# Tuning a minibinder against a VapC family toxin

The starting design is a 65-residue minibinder that lays two helices against a type II toxin-antitoxin system VapC family toxin from Lautropia. Every structure and binding effect here comes from a prediction, so treat each as a plausible estimate and not a measurement.

Target sequence: MNILCDTHVLLWFLDGQTRRFPAETLGLLMDEGNTLHYSDASIWEIAIKFKQKRPDFPYDPQHTVDALNDQEFLQVPIRLRHILETMKLPAVHGDPFDRLLLAQARADGFLLLTADRRILQYQDVLVRAV

Starting binder: MTKEELEKKMAEYAAKANALRAYVRELYANGGDSPESKALIKAAWKEHRKYMKKYNRTLLELYAQ

Co-folded model of the target and the binder:
């Protein structure tokens, strides 16, 4: 199964905060038959937050990419088809990064793992809460 | 294993993983762009992945209690 992780799921997984995950979600992340992915949209979100120098957000974007590559996550670049897919989403949803992740999952057929309950309202995408 | 024994093993694995993440941060802070530093960082991330796999497998076993 091809799995796209949202930004919080990526950071919690890399940081070892996997007690946050339900057993089902952790099982999906640990199953070697699944291919884990991260989006350039998540890296962009991390870069913006890191530049704000919040003490509660110590995640350097380059170090995060290095860790993701080492954990064998595959990169999903932002493509025009993903951007255009956001126009098909039914409502303006606050976070543009979450909208783009949802659009990528719809366009490319990912299972989206997300911490954001607002994304769970989109019923035509395979979405799993963490 | 008992719940207490599983949690003890998880704590041991987490401690090793935390130490490796701290080591990697130090390597980045000390100019991690050299080929030597990149090799050390890559090796440390590989070892970190080993302990995180052990931690997560133990956590799945704990959930199955």
């Amino acid at each position: 199964m091809n799995i796209l992780c949202d930004t919080h799921v990526l950071l919690w997984f890399l940081d070892g905060q996997t007690r946050r995950f339900p057993a089902e979600t952790l099982g999906l992340l640990m199953d070697e038959g699944n291919t884990l992915h991260y989006s350039d949209a998540s890296i962009w979100e991390i870069a913006i937050k890191f530049k704000q120098k919040r003490p509660d957000f110590p995640y350097d974007p380059q170090h995060t990419v290095d860790a993701l590559n080492d954990q064998e996550f595959l990169q999903v670049p932002i493509r025009l088809r993903h951007i255009l897919e956001t126009m098909k989403l039914p409502a303006v949803h606050g976070d543009p990064f979450d909208r783009l992740l949802l659009a990528q999952a719809r366009a490319d057929g990912f299972l989206l793992l997300t911490a954001d309950r607002r994304i769970l309202q989109y019923q035509d995408v395979l979405v799993r809460a963490v | 294993m008992t719940k207490e024994e599983l949690e003890k093993k998880m704590a041991e694995y987490a401690a090793k993983a935390n130490a490796l993440r701290a080591y990697v941060r130090e390597l980045y802070a000390n100019g991690g762009d050299s080929p030597e530093s990149k090799a050390l960082i890559k090796a440390a991330w590989k070892e970190h992945r080993k302990y995180m796999k052990k931690y997560n497998r133990t956590l799945l076993e704990l959930y199955a209690q």

On the binder's first helix, Arg21 and Tyr28 reach target Asp15, His63 and Asp66. The second helix supplies most contacts: Trp45 and Arg49 sit by target Asp70, while Asn56, Leu59, Leu60 and Tyr63 follow the target from Thr18 to Met30. All substitutions are in the binder.

1. Q: What do p.Glu7Thr, p.Met10Val and p.Leu59Met do? Glu7 and Met10 graze target Arg19, and Leu59 rests against target Thr18, Arg19 and Leu26. A: Predicted affinity decreases sharply, and no reliable pose emerges. All three border target Arg19, so disturbing that patch may be responsible.

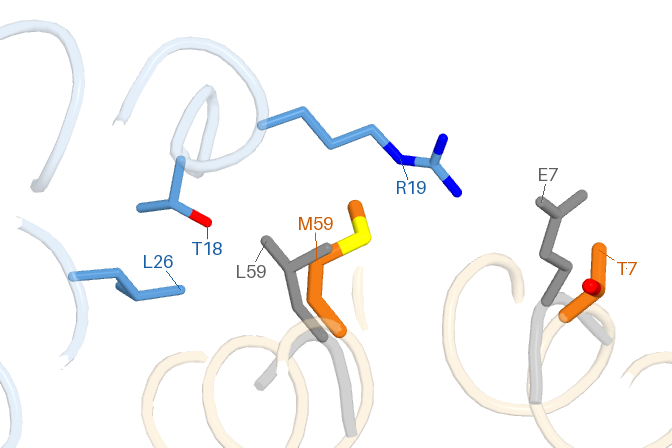
p.Leu59Met and p.Glu7Thr, overlaid on the earlier pose, with old side chains gray, new ones orange, and target Thr18, Arg19 and Leu26 blue. Each close-up shows one of several predicted models, with close polar atoms joined by dashes; the text follows the consensus of the predictions, so the two can differ.

2. Q: How about p.His48Phe, p.Lys53Arg and p.Asn56Ala? His48 skims target Leu14 and Gln71, Lys53 skims target Met30, and Asn56 hydrogen-bonds to target Thr18. A: Computed binding goes down steeply. The binder shifts, and although Arg53 forms a salt bridge with target Glu32, alanine cannot keep the hydrogen bond, a possible cost.

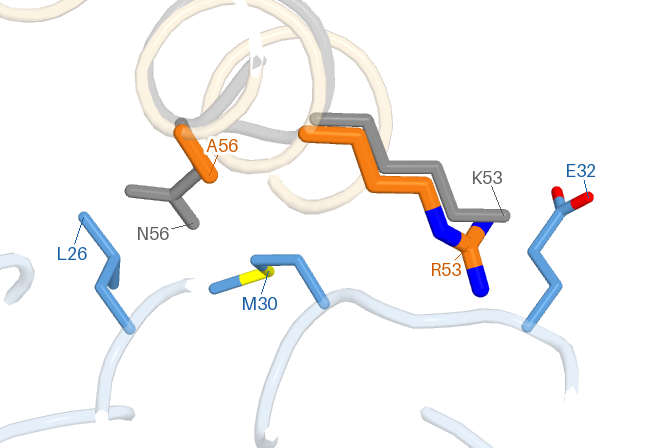
p.Asn56Ala and p.Lys53Arg by target Leu26, Met30 and Glu32, in the new pose.

3. Q: What follows from p.Ala14Glu and p.Tyr28Trp? Ala14 has no regular partner, while Tyr28 touches target His63 and hydrogen-bonds to target Asp66. A: Predicted affinity increases, making this the current lead. Trp28 keeps only the contact with target His63 and Glu14 finds no steady partner, so the contacts leave the gain unexplained.

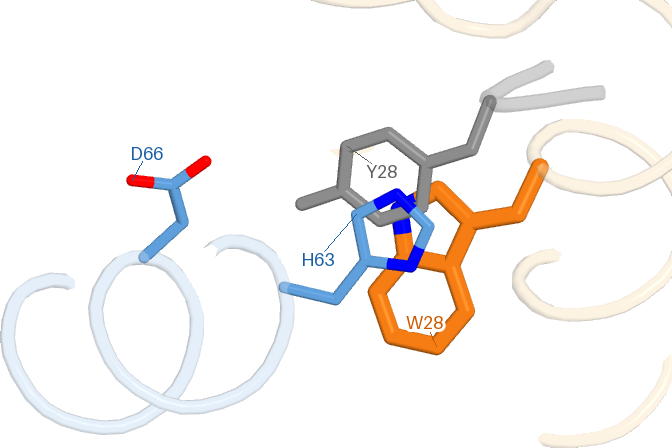
p.Tyr28Trp beside target His63 and Asp66.

4. Q: What if the lead takes p.Trp28Tyr, p.Lys53Arg and p.Tyr63Arg? Trp28 meets target His63, Lys53 meets target Met30 and Glu32, and Tyr63 meets target Ala23. A: The predicted effect is negative. Arg53 preserves its partners, but the binder moves, Tyr28 turns to target Asp70 and Arg63 hardly reaches target Ala23. Lost aromatic packing may contribute.

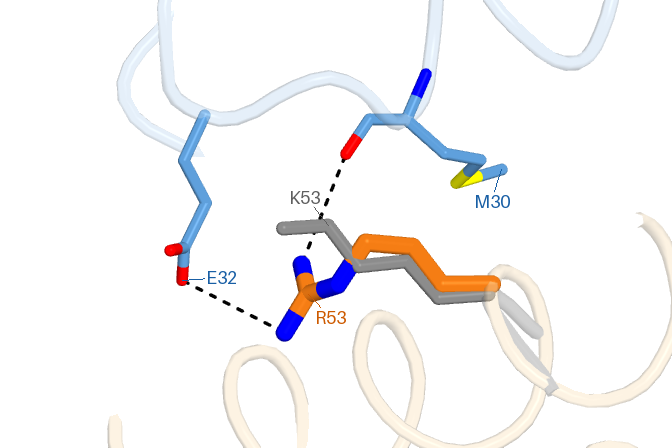
p.Lys53Arg by target Met30 and Glu32, in the new pose.

5. Q: How do p.Trp28His, p.Arg49Ser and p.Tyr63Asp fare? The two rings lie against target His63 and Ala23, and Arg49 brushes target Asp70, Gln71 and Glu72. A: Computed binding goes down. In a shifted pose, His28 hydrogen-bonds to target Asp70, while Ser49 and Asp63 make little or no contact. The smaller side chains probably cover less surface.

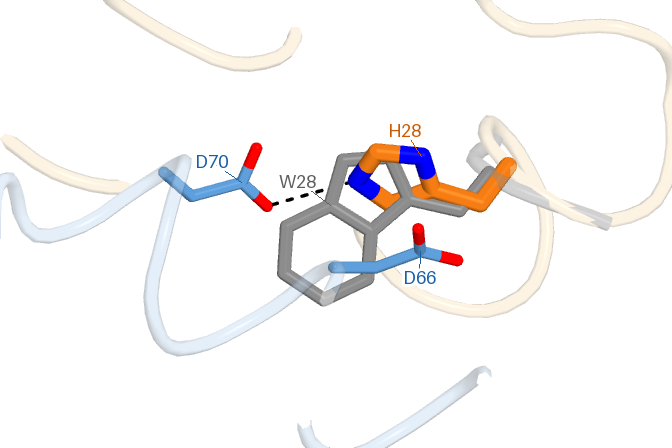
p.Trp28His by target Asp66 and Asp70, in the new pose.

6. Q: What comes of p.Arg21Glu, p.Arg57Ile and p.Leu59Ala? Arg21 hydrogen-bonds to the backbone of target Asp15, Arg57 grazes target Met30, and Leu59 contacts target Arg19 and Leu26. A: The predicted effect is strongly negative, with the binder's placement uncertain. Glutamate may repel target Asp15, and alanine offers less packing surface than leucine.

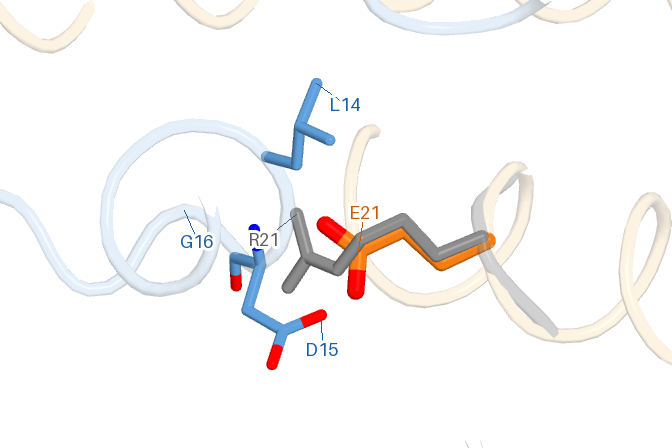
p.Arg21Glu, overlaid on the earlier pose, by target Leu14, Asp15 and Gly16.

7. Q: And p.Arg49Asn with p.Leu59Tyr? Arg49 lies loosely around target Gln71, and Leu59 leans on target Arg19 and Leu26. A: Predicted affinity decreases. Asn49 settles against target Gln71, but Tyr59 retains only target Leu26 and binder Lys53 leaves target Met30, losses that may outweigh the new contact.

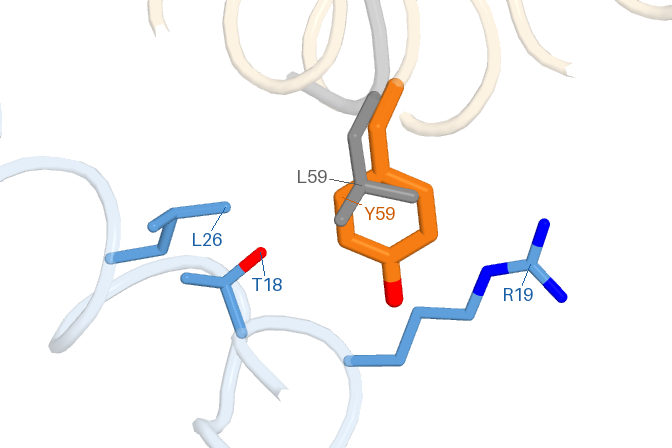
p.Leu59Tyr near target Thr18, Arg19 and Leu26.

8. Q: What happens with p.Arg21His, p.Lys53Arg and p.Leu60Gly? Arg21 holds target Asp15, Lys53 pairs with target Glu32, and Leu60 covers target Leu26, Gly27 and Met30. A: Computed binding goes far down. His21 and Arg53 keep those partners, but Gly60 has no steady contact and the pose changes. Glycine removes a hydrophobic side chain and may also loosen the helix.

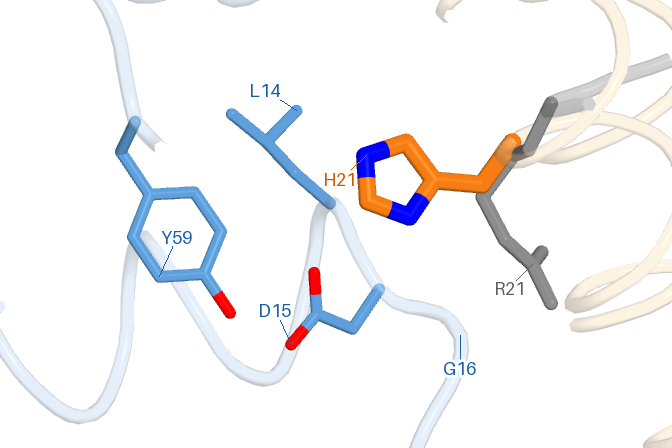
p.Arg21His among target Leu14, Asp15, Gly16 and Tyr59.

9. Q: What about the aromatic substitutions p.Arg49Tyr, p.Leu59Phe and p.Tyr63Trp? Arg49 skims target Gln71, Leu59 meets target Arg19 and Leu26, and Tyr63 meets target Ala23. A: Predicted affinity decreases greatly. Every new ring finds a contact, with Tyr49 on target Leu14 and Ala67, but binder Trp28 and Trp45 lose target His63 and Ala67. The added bulk may displace existing packing.

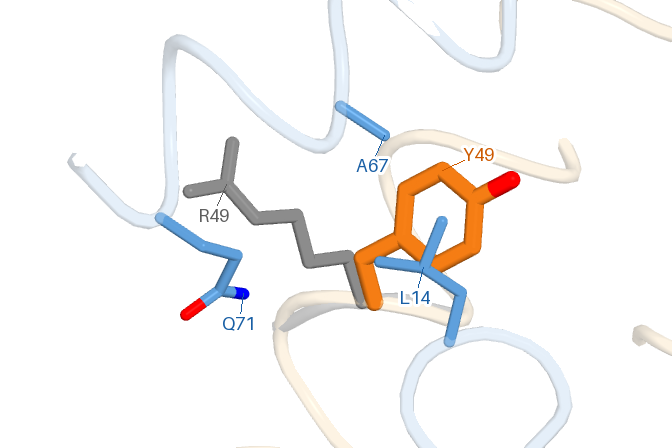
p.Arg49Tyr by target Leu14, Ala67 and Gln71, in the new pose.

10. Q: How does the lead respond to p.Arg21Ile, p.Trp28Arg and p.Tyr55Phe? Arg21 bonds to target Asp15, Trp28 touches target His63, and Tyr55 grazes target Thr18 and Arg19. A: The predicted effect is large and negative. Arg28 forms salt bridges with target Asp66 and Asp70, and Phe55 packs more closely, yet the binder moves and its Asn56 loses target Thr18. Surface charge pairs may be poor compensation for tryptophan's broad ring.

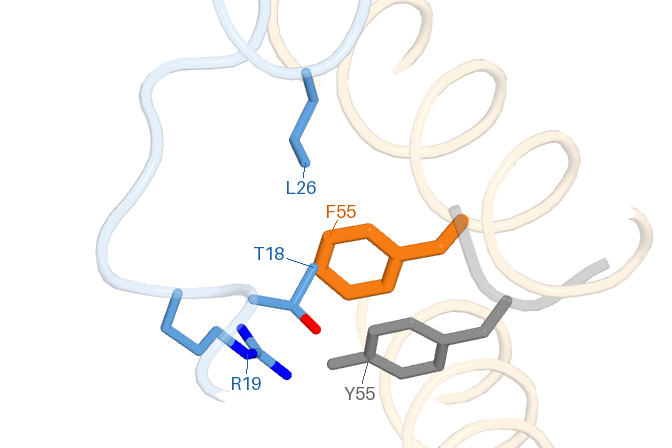
p.Tyr55Phe beside target Thr18, Arg19 and Leu26.

11. Q: What do p.Arg21Ile, p.Asn56Ser and p.Leu59Tyr do together? Arg21 and Asn56 hydrogen-bond to target Asp15 and Thr18, respectively, and Leu59 contacts target Arg19 and Leu26. A: Computed binding goes up, and all three enter the current lead. The binder resettles with Ser56 on target Leu26 and Met30, Tyr59 on target Pro22 and Ala23, and Ile21 only lightly engaged. Binder Glu14 now bonds to target Thr18 and Arg19, and Trp28 adds target Ala67. Since Ile21 and Tyr59 each appear in a poorer design, the gain may depend on Ser56 or on the combination.

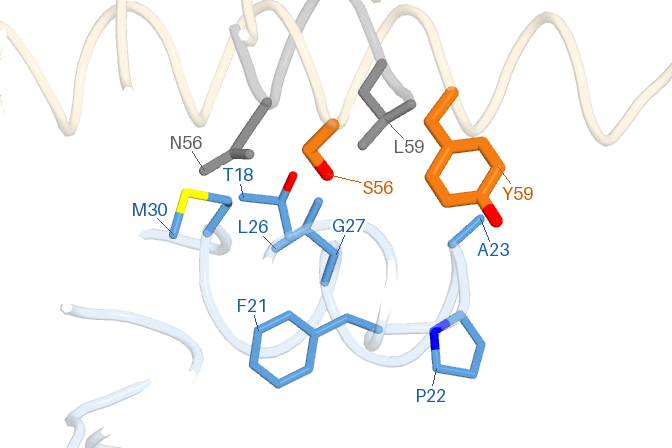
p.Asn56Ser and p.Leu59Tyr near target Thr18, Pro22, Ala23, Leu26 and Met30.

12. Q: What is the effect of p.Ile21Val, p.Trp28His and p.Met52Ile? Ile21 brushes target Phe13 through Gly16, Trp28 covers target His63 and Ala67, and Met52 lies among target Thr18, Leu26 and Met30. A: Predicted affinity decreases steeply, leaving no dependable pose. A smaller ring and a stiff, branched isoleucine could weaken two packing sites at once.

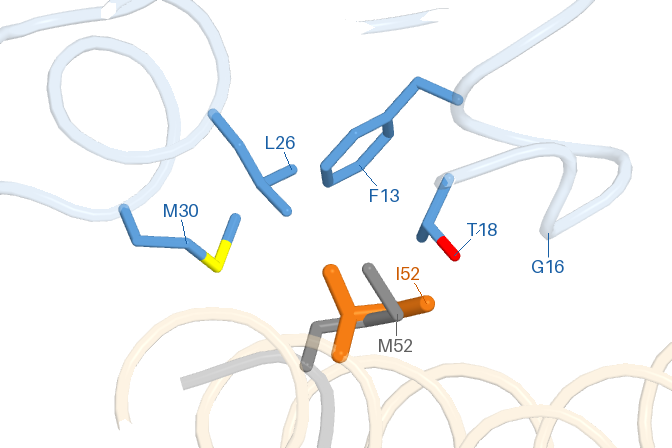
p.Met52Ile near target Phe13, Thr18, Leu26 and Met30.

13. Q: How about p.Ile21Met, p.Arg25Glu and p.Lys53Met? Ile21 sits lightly by target Asp15, while Arg25 and Lys53 form salt bridges with target Asp15 and Glu32, respectively. A: Computed binding goes down sharply, and the binder cannot be placed with confidence. Removing two positive charges that face target acids, and reversing one, is a plausible cause.

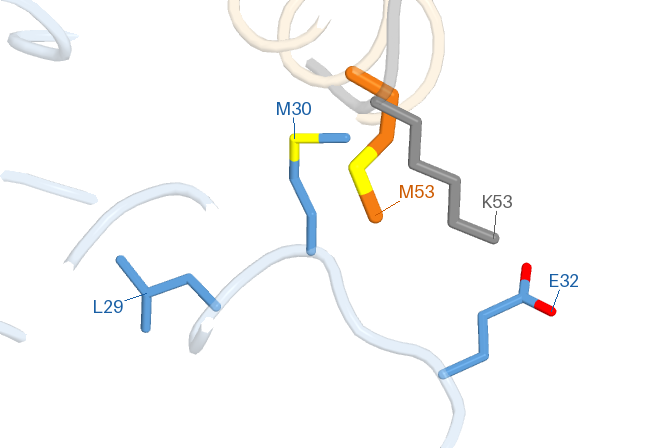
p.Lys53Met beside target Leu29, Met30 and Glu32.

14. Q: What results from p.Trp28Tyr, p.Ser56Ala and p.Tyr59Leu? Trp28 touches target His63 and Ala67, Ser56 touches target Leu26 and Met30, and Tyr59 touches target Pro22 and Ala23. A: The predicted effect is strongly negative. Ala56 keeps both neighbors, but Tyr28 loses target Ala67 and Leu59 loses target Pro22, suggesting that this pose benefits from the larger rings.

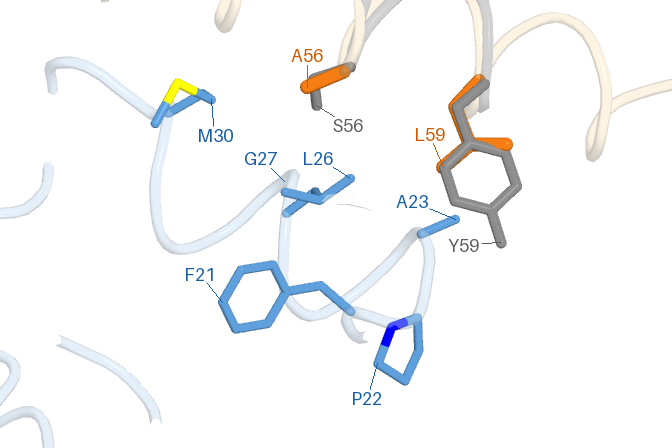
p.Ser56Ala and p.Tyr59Leu near target Pro22, Ala23, Leu26 and Met30.

15. Q: What do p.Lys8Gln, p.Arg25Lys and p.Tyr63Glu bring? Lys8 has no lasting target contact, Arg25 pairs with target Asp15, and Tyr63 rests on target Ala23. A: The predicted effect is positive, and this becomes the current lead. Lys25 and Glu63 keep the same partners and Gln8 stays unengaged, so the contacts offer no clear reason.

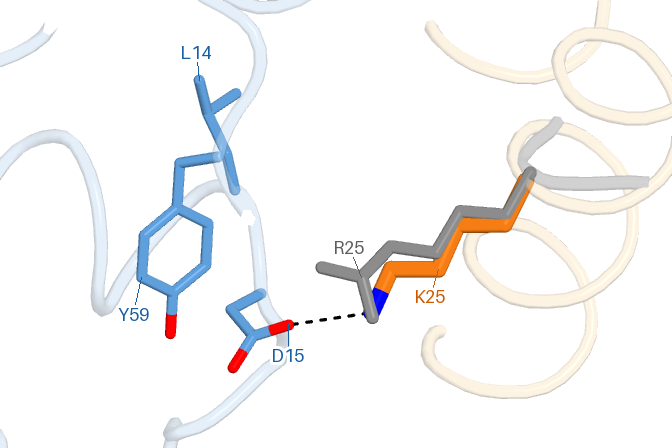
p.Arg25Lys by target Leu14, Asp15 and Tyr59.

16. Q: How do p.Lys25Arg, p.Arg49Ser and p.Met52Ala compare? Lys25 pairs with target Asp15, Arg49 hydrogen-bonds to the backbone of target Leu29, and Met52 contacts target Thr18, Leu26 and Met30. A: Predicted affinity decreases greatly, with no trustworthy pose. Earlier leads tolerate Arg25, so shortening the other two side chains is the likelier cause.

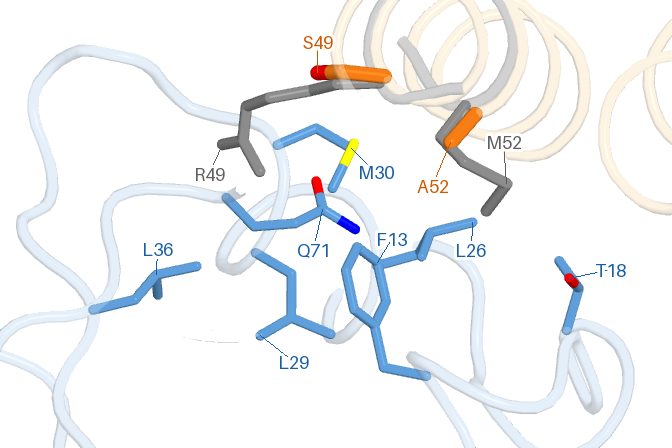
p.Arg49Ser and p.Met52Ala, overlaid on the earlier pose, near target Thr18, Leu26, Leu29 and Met30.

17. Q: What happens with p.Ile41Lys, p.Trp45Arg and p.His48Ser? Ile41 grazes target Asp70, Trp45 spans target Leu14, Ala67, Asp70 and Gln71, and His48 engages target Phe13 and Gln71. A: Computed binding goes down. Arg45 gains a salt bridge with target Asp70 but loses target Leu14, Ser48 disengages, and Lys41 stays peripheral. The charge pair seemingly cannot replace two rings.

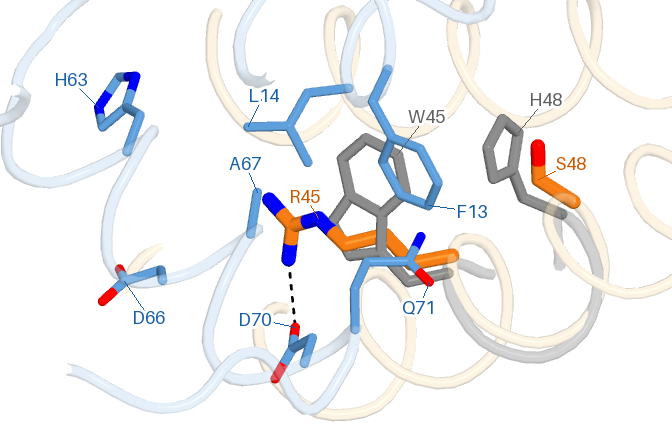
p.Trp45Arg and p.His48Ser near target Phe13, Leu14, Ala67, Asp70 and Gln71.

The best overall is design 15, which accumulates the substitutions of designs 3, 11 and 15. It has a confidently modelled interface and far better predicted binding than the start.

Final binder: MTKEELEQKMAEYEAKANALIAYVKELWANGGDSPESKALIKAAWKEHRKYMKKYSRTYLELEAQ

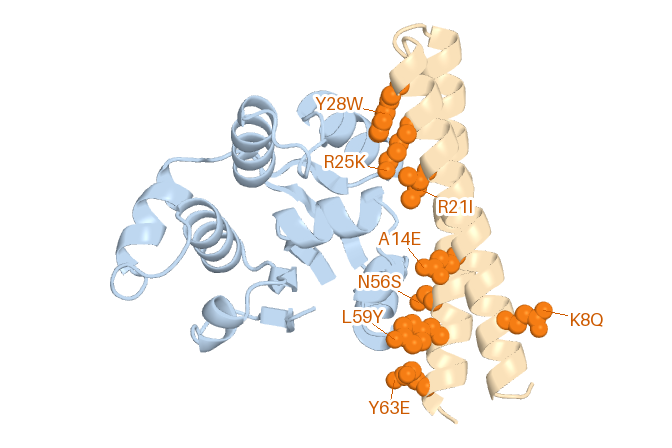
The final complex, with the target pale blue, the binder pale orange, and side chains that differ from the start as orange spheres.

Because substitutions come in groups, the target's preferences at single positions are inferences. The predictions favor broad rings at binder Trp28 and Trp45, covering target Leu14, His63 and Ala67, with His48 against target Phe13. Around target Leu26 and Met30, they favor flexible Met52, aromatic Tyr55 and small Ser56. In that arrangement, binder Tyr59 covers target Pro22 and Ala23, and long Arg49 reaches the backbone of target Leu29.

They also favor complementary charges around this packing: binder Glu14 opposite target Arg19, and binder Lys25 and Lys53 opposite target Asp15 and Glu32. They disfavor designs that place acids near target Asp15, shrink the main packing residues, trade tryptophans for salt bridges, or put glycine or several new bulky rings into the second helix.